How does a binder grip a surface where negative charges lie among greasy side chains? Covering nonpolar groups is favorable, but a carboxylate or backbone group stripped of its water needs a new partner. That is the problem posed by this target, a HicB family protein from Cyanophyceae.

Target sequence: MLTYKGYTGNIEIDLDTGILFGRVLDIKDVITFQGQTVEEARQEFYNSIDDYLEFCEELGETPEQPLADQLTFQKTP

Starting nanobody: QVQLVESGGGLVQTGGSLRLSCAASGRTSSLNVMGWFRQAPGKEREFVSSIYWFGGDTFYANSVKGRFTISRDNAKNTVYLQMNSLKAEDTAVYYCAANSFFRGEPVDDGRWRYWGQGTQVTVSS

Modelled complex:
């Protein structure tokens, strides 16, 4: 299980293609990533979250925080 | 960043067909969804079609259902829009769009981060 900036992601293997792919967990926004190796998929997980956060800032929107792991979830003013 | 380049536009007669292509380059492995929008002169840009990178779920505006088909080739980082039974009202600049995330169905909204420059489609009688 991958972690980055408070987000959690999984990695799965597409058996037909051999591509490793994953999704950020426990949020409604759909963020996905892929790679041909575990290291590449991990890096793309980081990149996808950075892209998500950057675009939310561009839109002036608050990024979604994971609900299911909410010991660290904070209500923002 | 991601760059999108459309191609395949042109002039076609009513009832004809065109196939648009949109090639993505740059950091494309984080892309989640791609789609097509169009804008006719003097009108707001409107949603045409979209597709997820994985799963392959497709979405269409009501005005194009049954006539347009979106598809993708992940190996080429390219999405296609097959346009059949073209009508004069399909005349517009067609834009490719992409994003690394989406909230809900990827059908409309100003939440698309990456945009192409557009390709002109003109349908004449």
């Amino acid at each position: 299980m991958l972690t980055y900036k408070g987000y959690t992601g999984n990695i799965e293997i597409d058996l037909d293609t051999g591509i490793l792919f994953g999704r950020v967990l426990d949020i409604k926004d759909v963020i996905t990533f892929q790679g041909q190796t575990v290291e590449e998929a991990r890096q793309e997980f980081y990149n996808s979250i950075d892209d998500y956060l950057e675009f939310c800032e561009e839109l002036g929107e608050t990024p979604e925080q994971p609900l299911a792991d909410q010991l660290t979830f904070q209500k923002t003013p | 960043q991601v760059q999108l380049v459309e191609s395949g536009g042109g002039l076609v007669q009513t009832g004809g067909s065109l196939r648009l292509s949109c090639a993505a380059s740059g950091r494309t492995s984080s892309l989640n969804v791609m789609g097509w929008f169009r804008q006719a002169p003097g009108k707001e840009r409107e949603f045409v079609s979209s597709i997820y990178w994985f799963g392959g779920d497709t979405f269409y505006a009501n005005s194009v259902k049954g006539r347009f088909t979106i598809s993708r080739d992940n190996a080429k980082n390219t999405v296609y829009l097959q346009m059949n039974s073209l009508k004069a009202e399909d005349t517009a600049v067609y834009y490719c769009a992409a994003n690394s995330f989406f909230r809900g169905e990827p059908v409309d909204d100003g939440r698309w981060r990456y945009w192409g420059q557009g390709t002109q489609v003109t349908v004449s009688s």

All structures and binding outcomes here are computational estimates, and none has been measured. Numbering runs sequentially along each chain and follows no antibody scheme. Each round mutates the template, the best design so far, within its binding loops (CDR1, CDR2 and CDR3). Residues belong to the binder unless marked as the target's.

## Round 1

Do asparagine 32 to glutamine, phenylalanine 102 to valine, glycine 110 to lysine and arginine 111 to tyrosine make the association less stable? No, it is predicted to become more stable, and this design becomes the template.

The starting nanobody has no reliable placement on the target. Now Gln32 rests against target Ile31 and Thr32, hydrogen bonding to the latter's backbone and side chain, while Val102 bonds backbone to backbone with target Val30. Lys110 forms a salt bridge with target Glu61, and Tyr111 lies against target Leu59 and Glu61. No single mutation can take the credit.

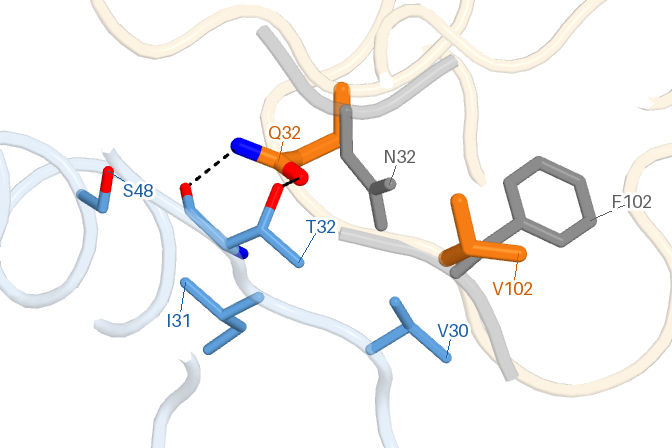
Asparagine 32 to glutamine and phenylalanine 102 to valine, old side chains gray and new ones orange, with target Val30, Ile31 and Thr32 in blue. These views use one predicted model apiece and draw its polar contacts as dashes; only those that persist from model to model count as bonds in the text.

## Round 2

Does the nanobody bind better with arginine 103 to asparagine and tryptophan 112 to phenylalanine? No, predicted binding is worse, and the template stays.

Arg103 forms salt bridges with target Asp29 and Glu61 and a hydrogen bond to target Tyr52; asparagine reaches only the aspartate. Either ring at 112 merely grazes target Phe55, so the lost charge is the likelier cause.

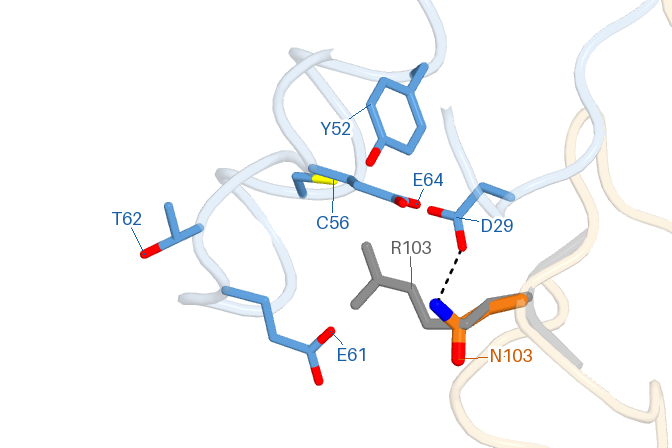
Arginine 103 to asparagine, near target Asp29, Tyr52 and Glu61.

## Round 3

Suppose we introduce serine 30 to glycine, phenylalanine 54 to asparagine, serine 100 to asparagine and phenylalanine 101 to alanine. What happens to binding? It is predicted to decrease, and the mutations are dropped.

The binder no longer has a dependable position. In the template, Phe101 nestles among target Ile31, Tyr52, Phe55 and Cys56, Phe54 covers target Thr32 to Gln34, and Ser30 hydrogen bonds to target Asp51. Removing both rings plausibly sacrifices much buried surface.

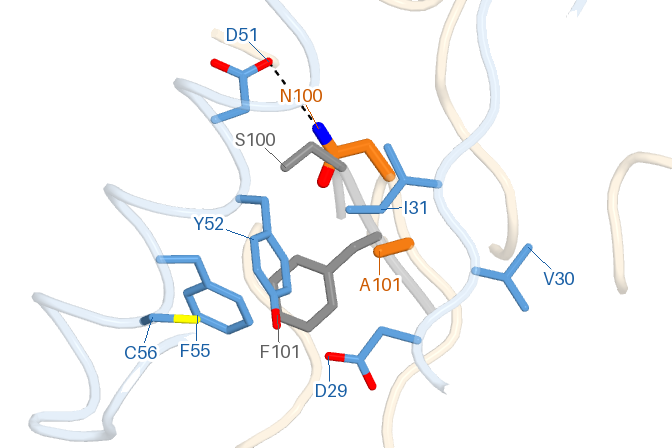
Phenylalanine 101 to alanine and serine 100 to asparagine, near target Ile31, Asp51, Tyr52 and Phe55.

## Round 4

Does serine 100 to valine destabilize the complex? No, modelled stability rises, and Val100 joins the template.

Serine only brushes target Ile31, Asp51 and Tyr52, whereas valine sits against Asp51 and Phe55 of the target's helix. Its branched side chain probably fills the space better, outweighing the loss of Arg103's hydrogen bond to target Tyr52.

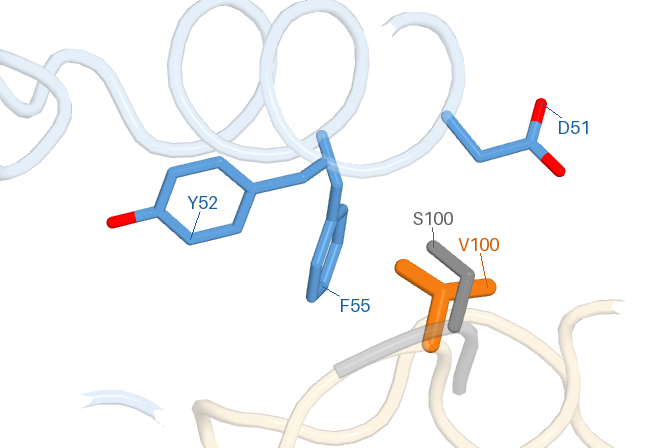
Serine 100 to valine, beside target Asp51, Tyr52 and Phe55.

## Round 5

Is binding better with serine 30 to glycine, glutamine 32 to asparagine, asparagine 99 to threonine and phenylalanine 101 to leucine? No, it is predicted to be far worse, so the template stands.

Hydrogen bonds from position 30 to target Asp51 and from 32 to target Thr32 disappear, although Asn32 finds the backbone of target Val30. Thr99 leaves target Phe55, and Leu101 loses target Asp29. These losses may add up.

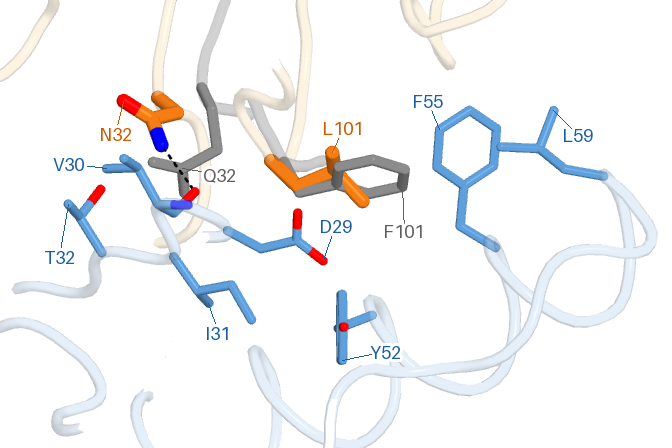
Phenylalanine 101 to leucine and glutamine 32 to asparagine, near target Val30, Thr32, Tyr52 and Phe55.

## Round 6

What happens with phenylalanine 54 to leucine, valine 100 to lysine, valine 102 to arginine and tyrosine 111 to leucine? Predicted binding falls sharply, and none is kept.

No trustworthy arrangement emerges. Long, charged side chains may fit poorly where the valines meet target Val30, Asp51 and Phe55, and leucine cannot reproduce Tyr111's hydrogen bond to target Glu61.

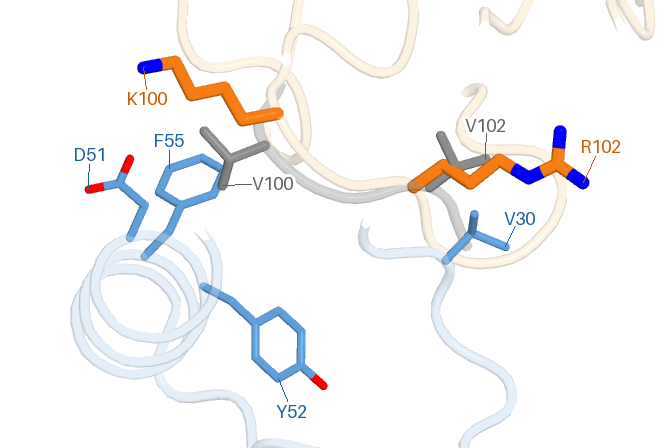
Valine 100 to lysine and valine 102 to arginine, with target Val30, Asp51 and Phe55.

## Round 7

Does arginine 113 to lysine make the association less stable? No, computed stability is about the same, and the template keeps arginine.

Arg113 pairs with target Asp51, Glu54 and Glu58 and leans on target Phe55. Lysine retains the ring contact and the bridge to target Glu58, which suggests that the other salt bridges add little.

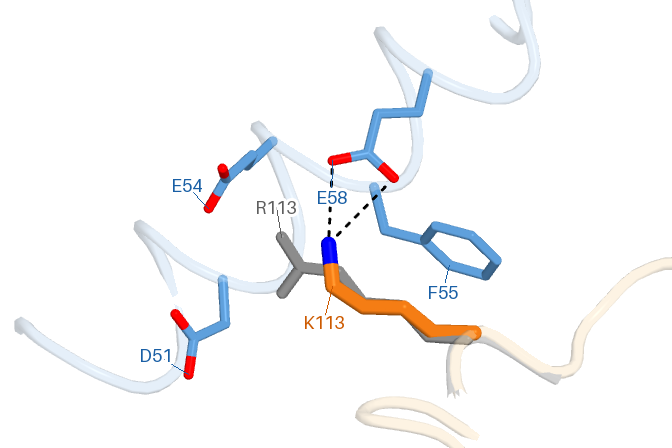
Arginine 113 to lysine, beside target Asp51, Glu54, Phe55 and Glu58.

## Round 8

Does the nanobody bind better with tryptophan 112 to tyrosine? Yes, it is predicted to, and Tyr112 enters the template.

Both rings only skim target Phe55, so the contacts do not explain the gain.

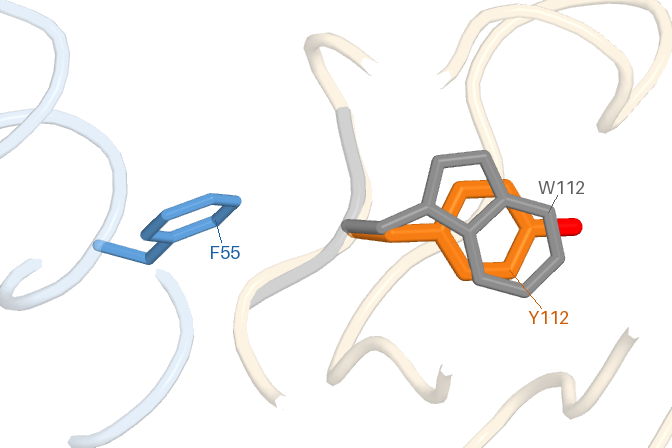
Tryptophan 112 to tyrosine, near target Phe55.

## Round 9

Suppose we introduce tryptophan 53 to methionine and glycine 56 to aspartate. What happens to binding? It is expected to increase, and both mutations carry forward.

Neither CDR2 position makes lasting contact with the target, before or after. The effect may be indirect, and it cannot be assigned to either mutation.

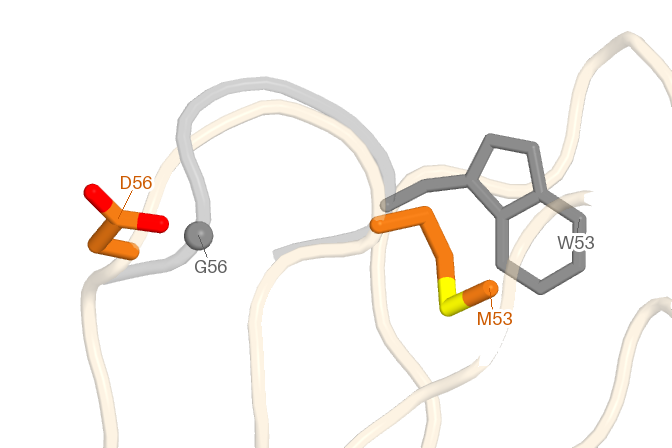
Tryptophan 53 to methionine and glycine 56 to aspartate, with no target residue close enough to show.

## Round 10

Does valine 102 to methionine destabilize the complex? Yes, predicted stability drops steeply, and valine stays.

Methionine keeps the backbone hydrogen bond and packing with target Val30, but other residues let go: Asn99 of target Phe55, and Tyr111 of its hydrogen bond to target Glu61. The longer side chain may disturb the seating of CDR3.

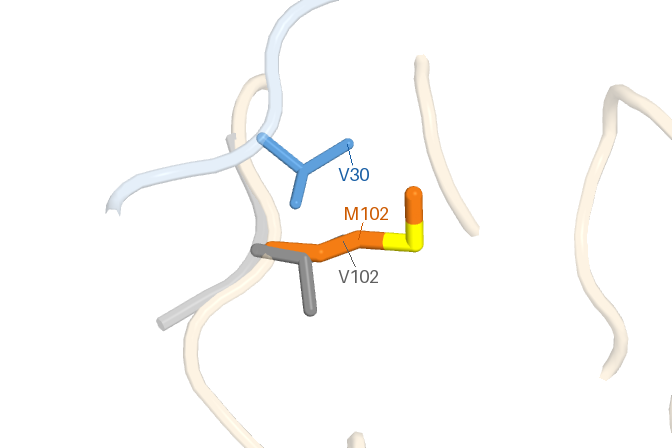
Valine 102 to methionine, beside target Val30.

## Round 11

Is binding better with serine 29 to tyrosine, asparagine 99 to tryptophan, valine 102 to lysine and arginine 113 to asparagine? No, modelled binding is far worse, and the template is unchanged.

The binder shifts. Lys102 reaches target Glu61, and Phe101 takes over the backbone bond to target Val30. Trp99 loses target Phe55, while Asn113 gives up the bridges to target Glu54 and Glu58. The new contacts apparently cannot repay the disruption.

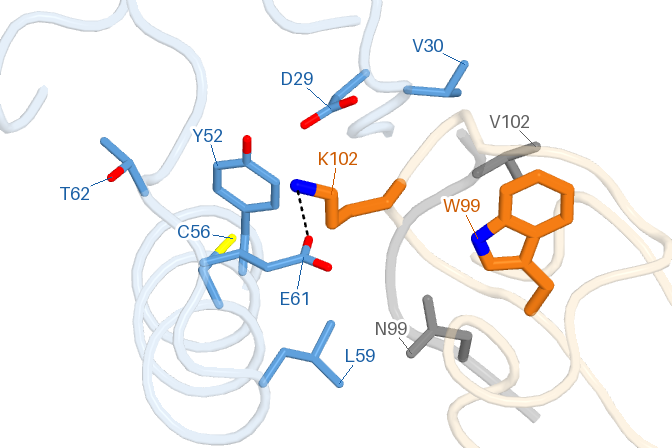
Valine 102 to lysine and asparagine 99 to tryptophan, with target Asp29, Val30 and Glu61.

## Round 12

What happens if we mutate valine 102 to serine? Predicted binding decreases greatly, and valine remains.

The backbone bond to target Val30 survives, but the packing against it goes, as does Ser30's hydrogen bond to target Asp51. A small polar group seems a poor partner for this nonpolar neighbor.

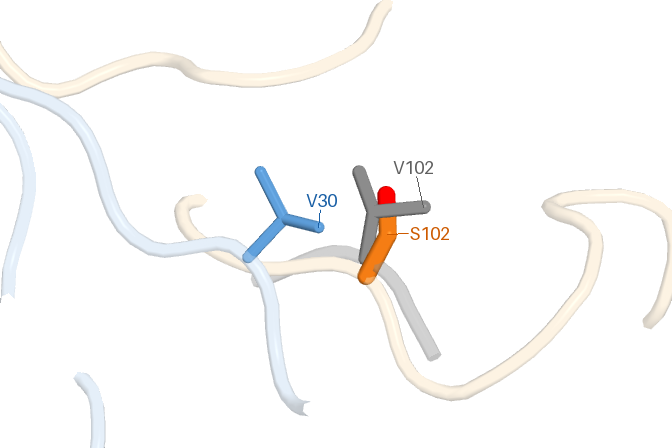
Valine 102 to serine, beside target Val30.

## Round 13

Do glutamine 32 to valine and valine 102 to tyrosine make the association less stable? Yes, far less stable in the prediction, so both are discarded.

Val32 still touches target Ile31 and Thr32 but cannot supply glutamine's hydrogen bonds. Tyr102 preserves the contacts with target Val30, though it is much bulkier. Either mutation could be responsible.

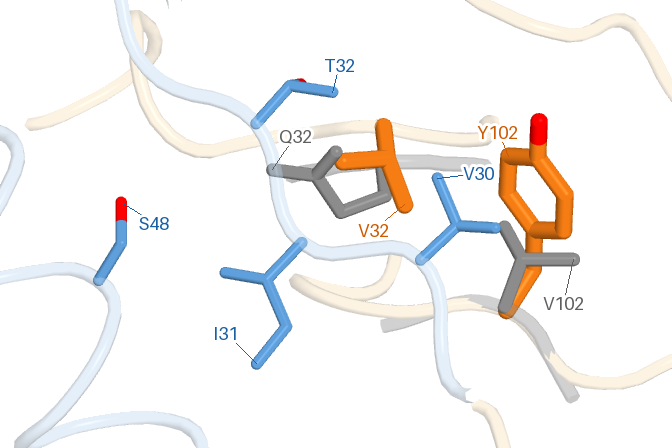
Glutamine 32 to valine and valine 102 to tyrosine, near target Val30, Ile31 and Thr32.

## Round 14

Does the nanobody bind better with tyrosine 111 to glycine? No, computed binding is much worse, and tyrosine stays.

Tyr111 covers target Leu59 and Glu61 and hydrogen bonds to that glutamate. Glycine does neither, and Lys110's salt bridge vanishes too. Tyrosine probably suits this mixed patch by offering both a ring and a hydroxyl.

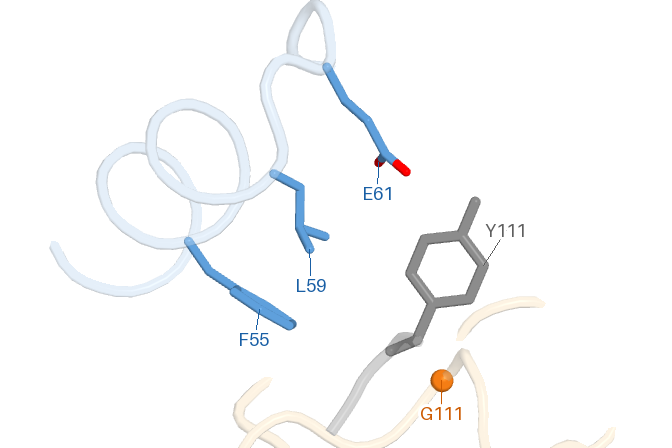
Tyrosine 111 to glycine, near target Phe55, Leu59 and Glu61.

## Round 15

Suppose we introduce serine 30 to leucine, phenylalanine 54 to tryptophan, valine 102 to tryptophan and tyrosine 111 to lysine. What happens to binding? It is predicted to fall a long way, and the template holds.

Leu30 trades a hydrogen bond to target Asp51 for packing along the helix, Trp54 swaps target Gln34 for a hydrogen bond to target Thr32, and Trp102 stays on target Val30. Lys111 loses tyrosine's contacts, and neither Arg103 nor Lys110 still bridges to target Glu61. Extra positive charge seems no substitute for fit.

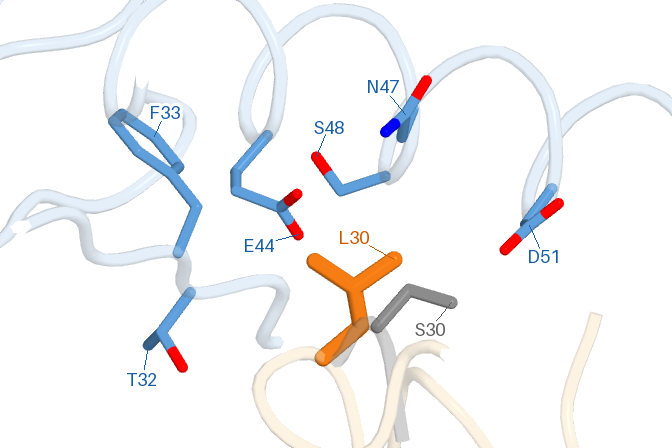
Serine 30 to leucine, near target Glu44, Asn47, Ser48 and Asp51.

## Round 16

Does asparagine 99 to tyrosine destabilize the complex? Yes, modelled stability is far lower, and asparagine is retained.

Asn99 rests on target Phe55, but tyrosine finds no consistent contact. Arg103 and Tyr111 also lose some packing, which suggests that the loop accommodates the ring poorly.

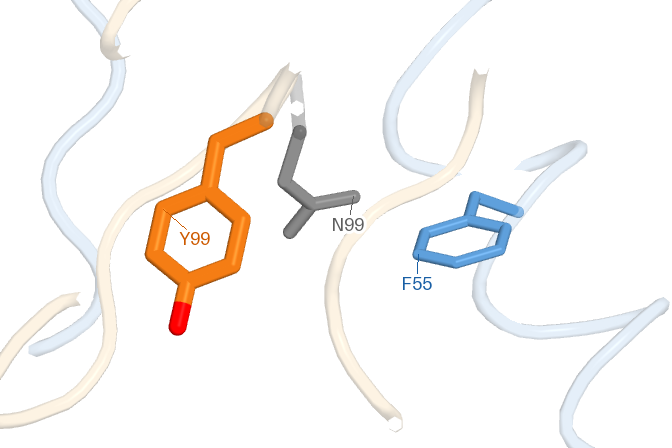
Asparagine 99 to tyrosine, with target Phe55.

## Round 17

Is binding better with serine 30 to glycine and valine 102 to alanine? No, it is expected to be worse, and neither is adopted.

Gly30 loses the hydrogen bond to target Asp51. Ala102 keeps its backbone bond to target Val30 but no longer presses against it. The penalty is milder than with serine at 102, perhaps because alanine is nonpolar.

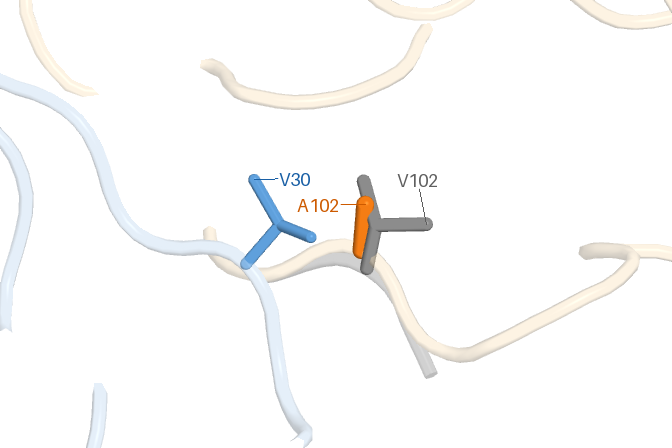
Valine 102 to alanine, beside target Val30.

## Round 18

What happens if we mutate phenylalanine 54 to serine? Predicted binding decreases, and the template keeps its ring.

Phe54 lies against Gln34 on the target's strand, whereas serine only grazes target Thr32. A broad side chain probably covers this surface better.

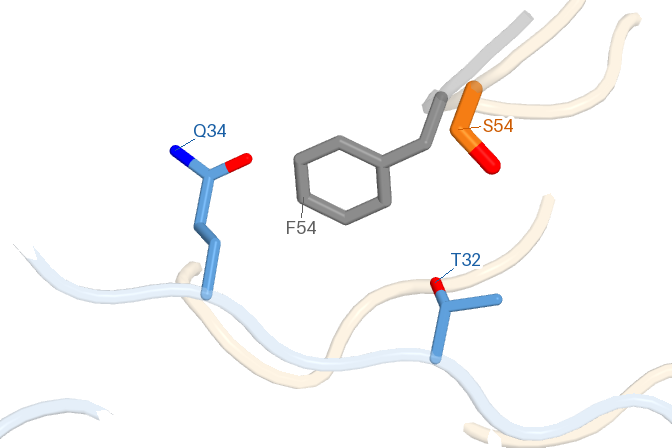
Phenylalanine 54 to serine, near target Thr32 and Gln34.

## Round 19

Do methionine 53 to leucine, asparagine 99 to glycine, valine 102 to alanine and valine 107 to threonine make the association less stable? Yes, computed stability declines, and the template stays.

Positions 53 and 107 have no regular target partner in either design. The likelier costs are Gly99 losing target Phe55 and Ala102 losing its packing against target Val30.

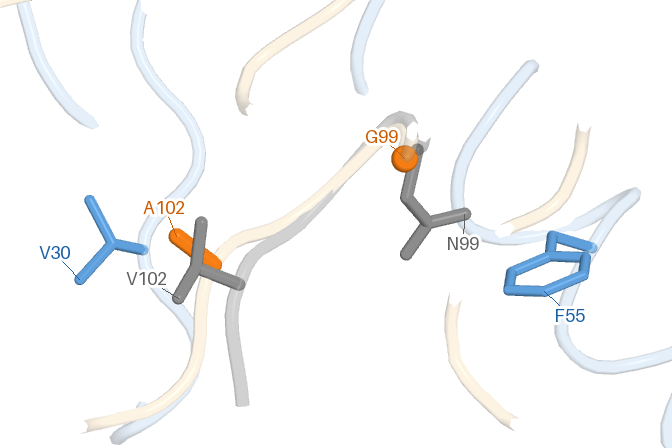
Valine 102 to alanine and asparagine 99 to glycine, with target Val30 and Phe55.

## What this target wants

The best design is the template from round 9, which includes the mutations of rounds 1, 4 and 8. It has a confidently modelled interface and is predicted to bind far better than the start.

Final sequence: QVQLVESGGGLVQTGGSLRLSCAASGRTSSLQVMGWFRQAPGKEREFVSSIYMFGDDTFYANSVKGRFTISRDNAKNTVYLQMNSLKAEDTAVYYCAANVFVRGEPVDDKYYRYWGQGTQVTVSS

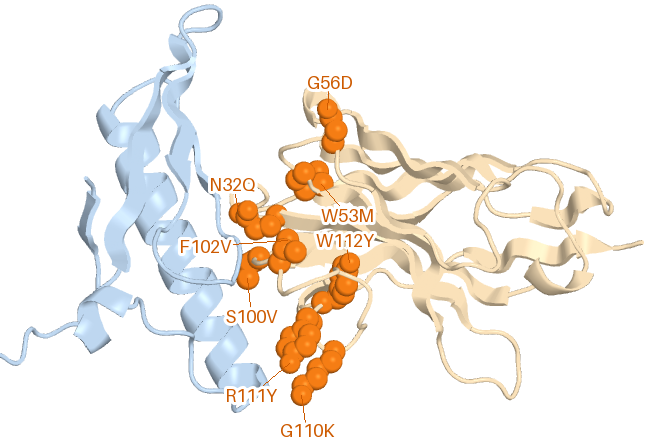
The final complex, with the target pale blue, the binder pale orange and side chains that differ from the start as orange spheres.

Along the target's loop and strand, the predictions favor a compact, nonpolar valine at 102 against target Val30, a hydrogen-bonding glutamine at 32 against target Thr32, and a ring at 54 over target Gln34. Along the helix, they favor modest side chains at 99 and 100 (asparagine and valine), phenylalanine at 101 against target Tyr52 and Phe55, and tyrosine at 111 across target Leu59 and Glu61.

Around this packing, the favored design answers the target's acids with positive charges at 27, 103, 110 and 113, where lysine does about as well as arginine, and with serine hydroxyls at 29 and 30. Single mutations support the choices at 54, 99, 100, 102 and 111; the other preferences are less certain. Tyr112 and the pair Met53 and Asp56 are also favored, for unclear reasons.

The predictions argue against larger, smaller or polar replacements at 102, a bulky ring at 99, stripping rings from the interface, and adding positive charge at the expense of packing.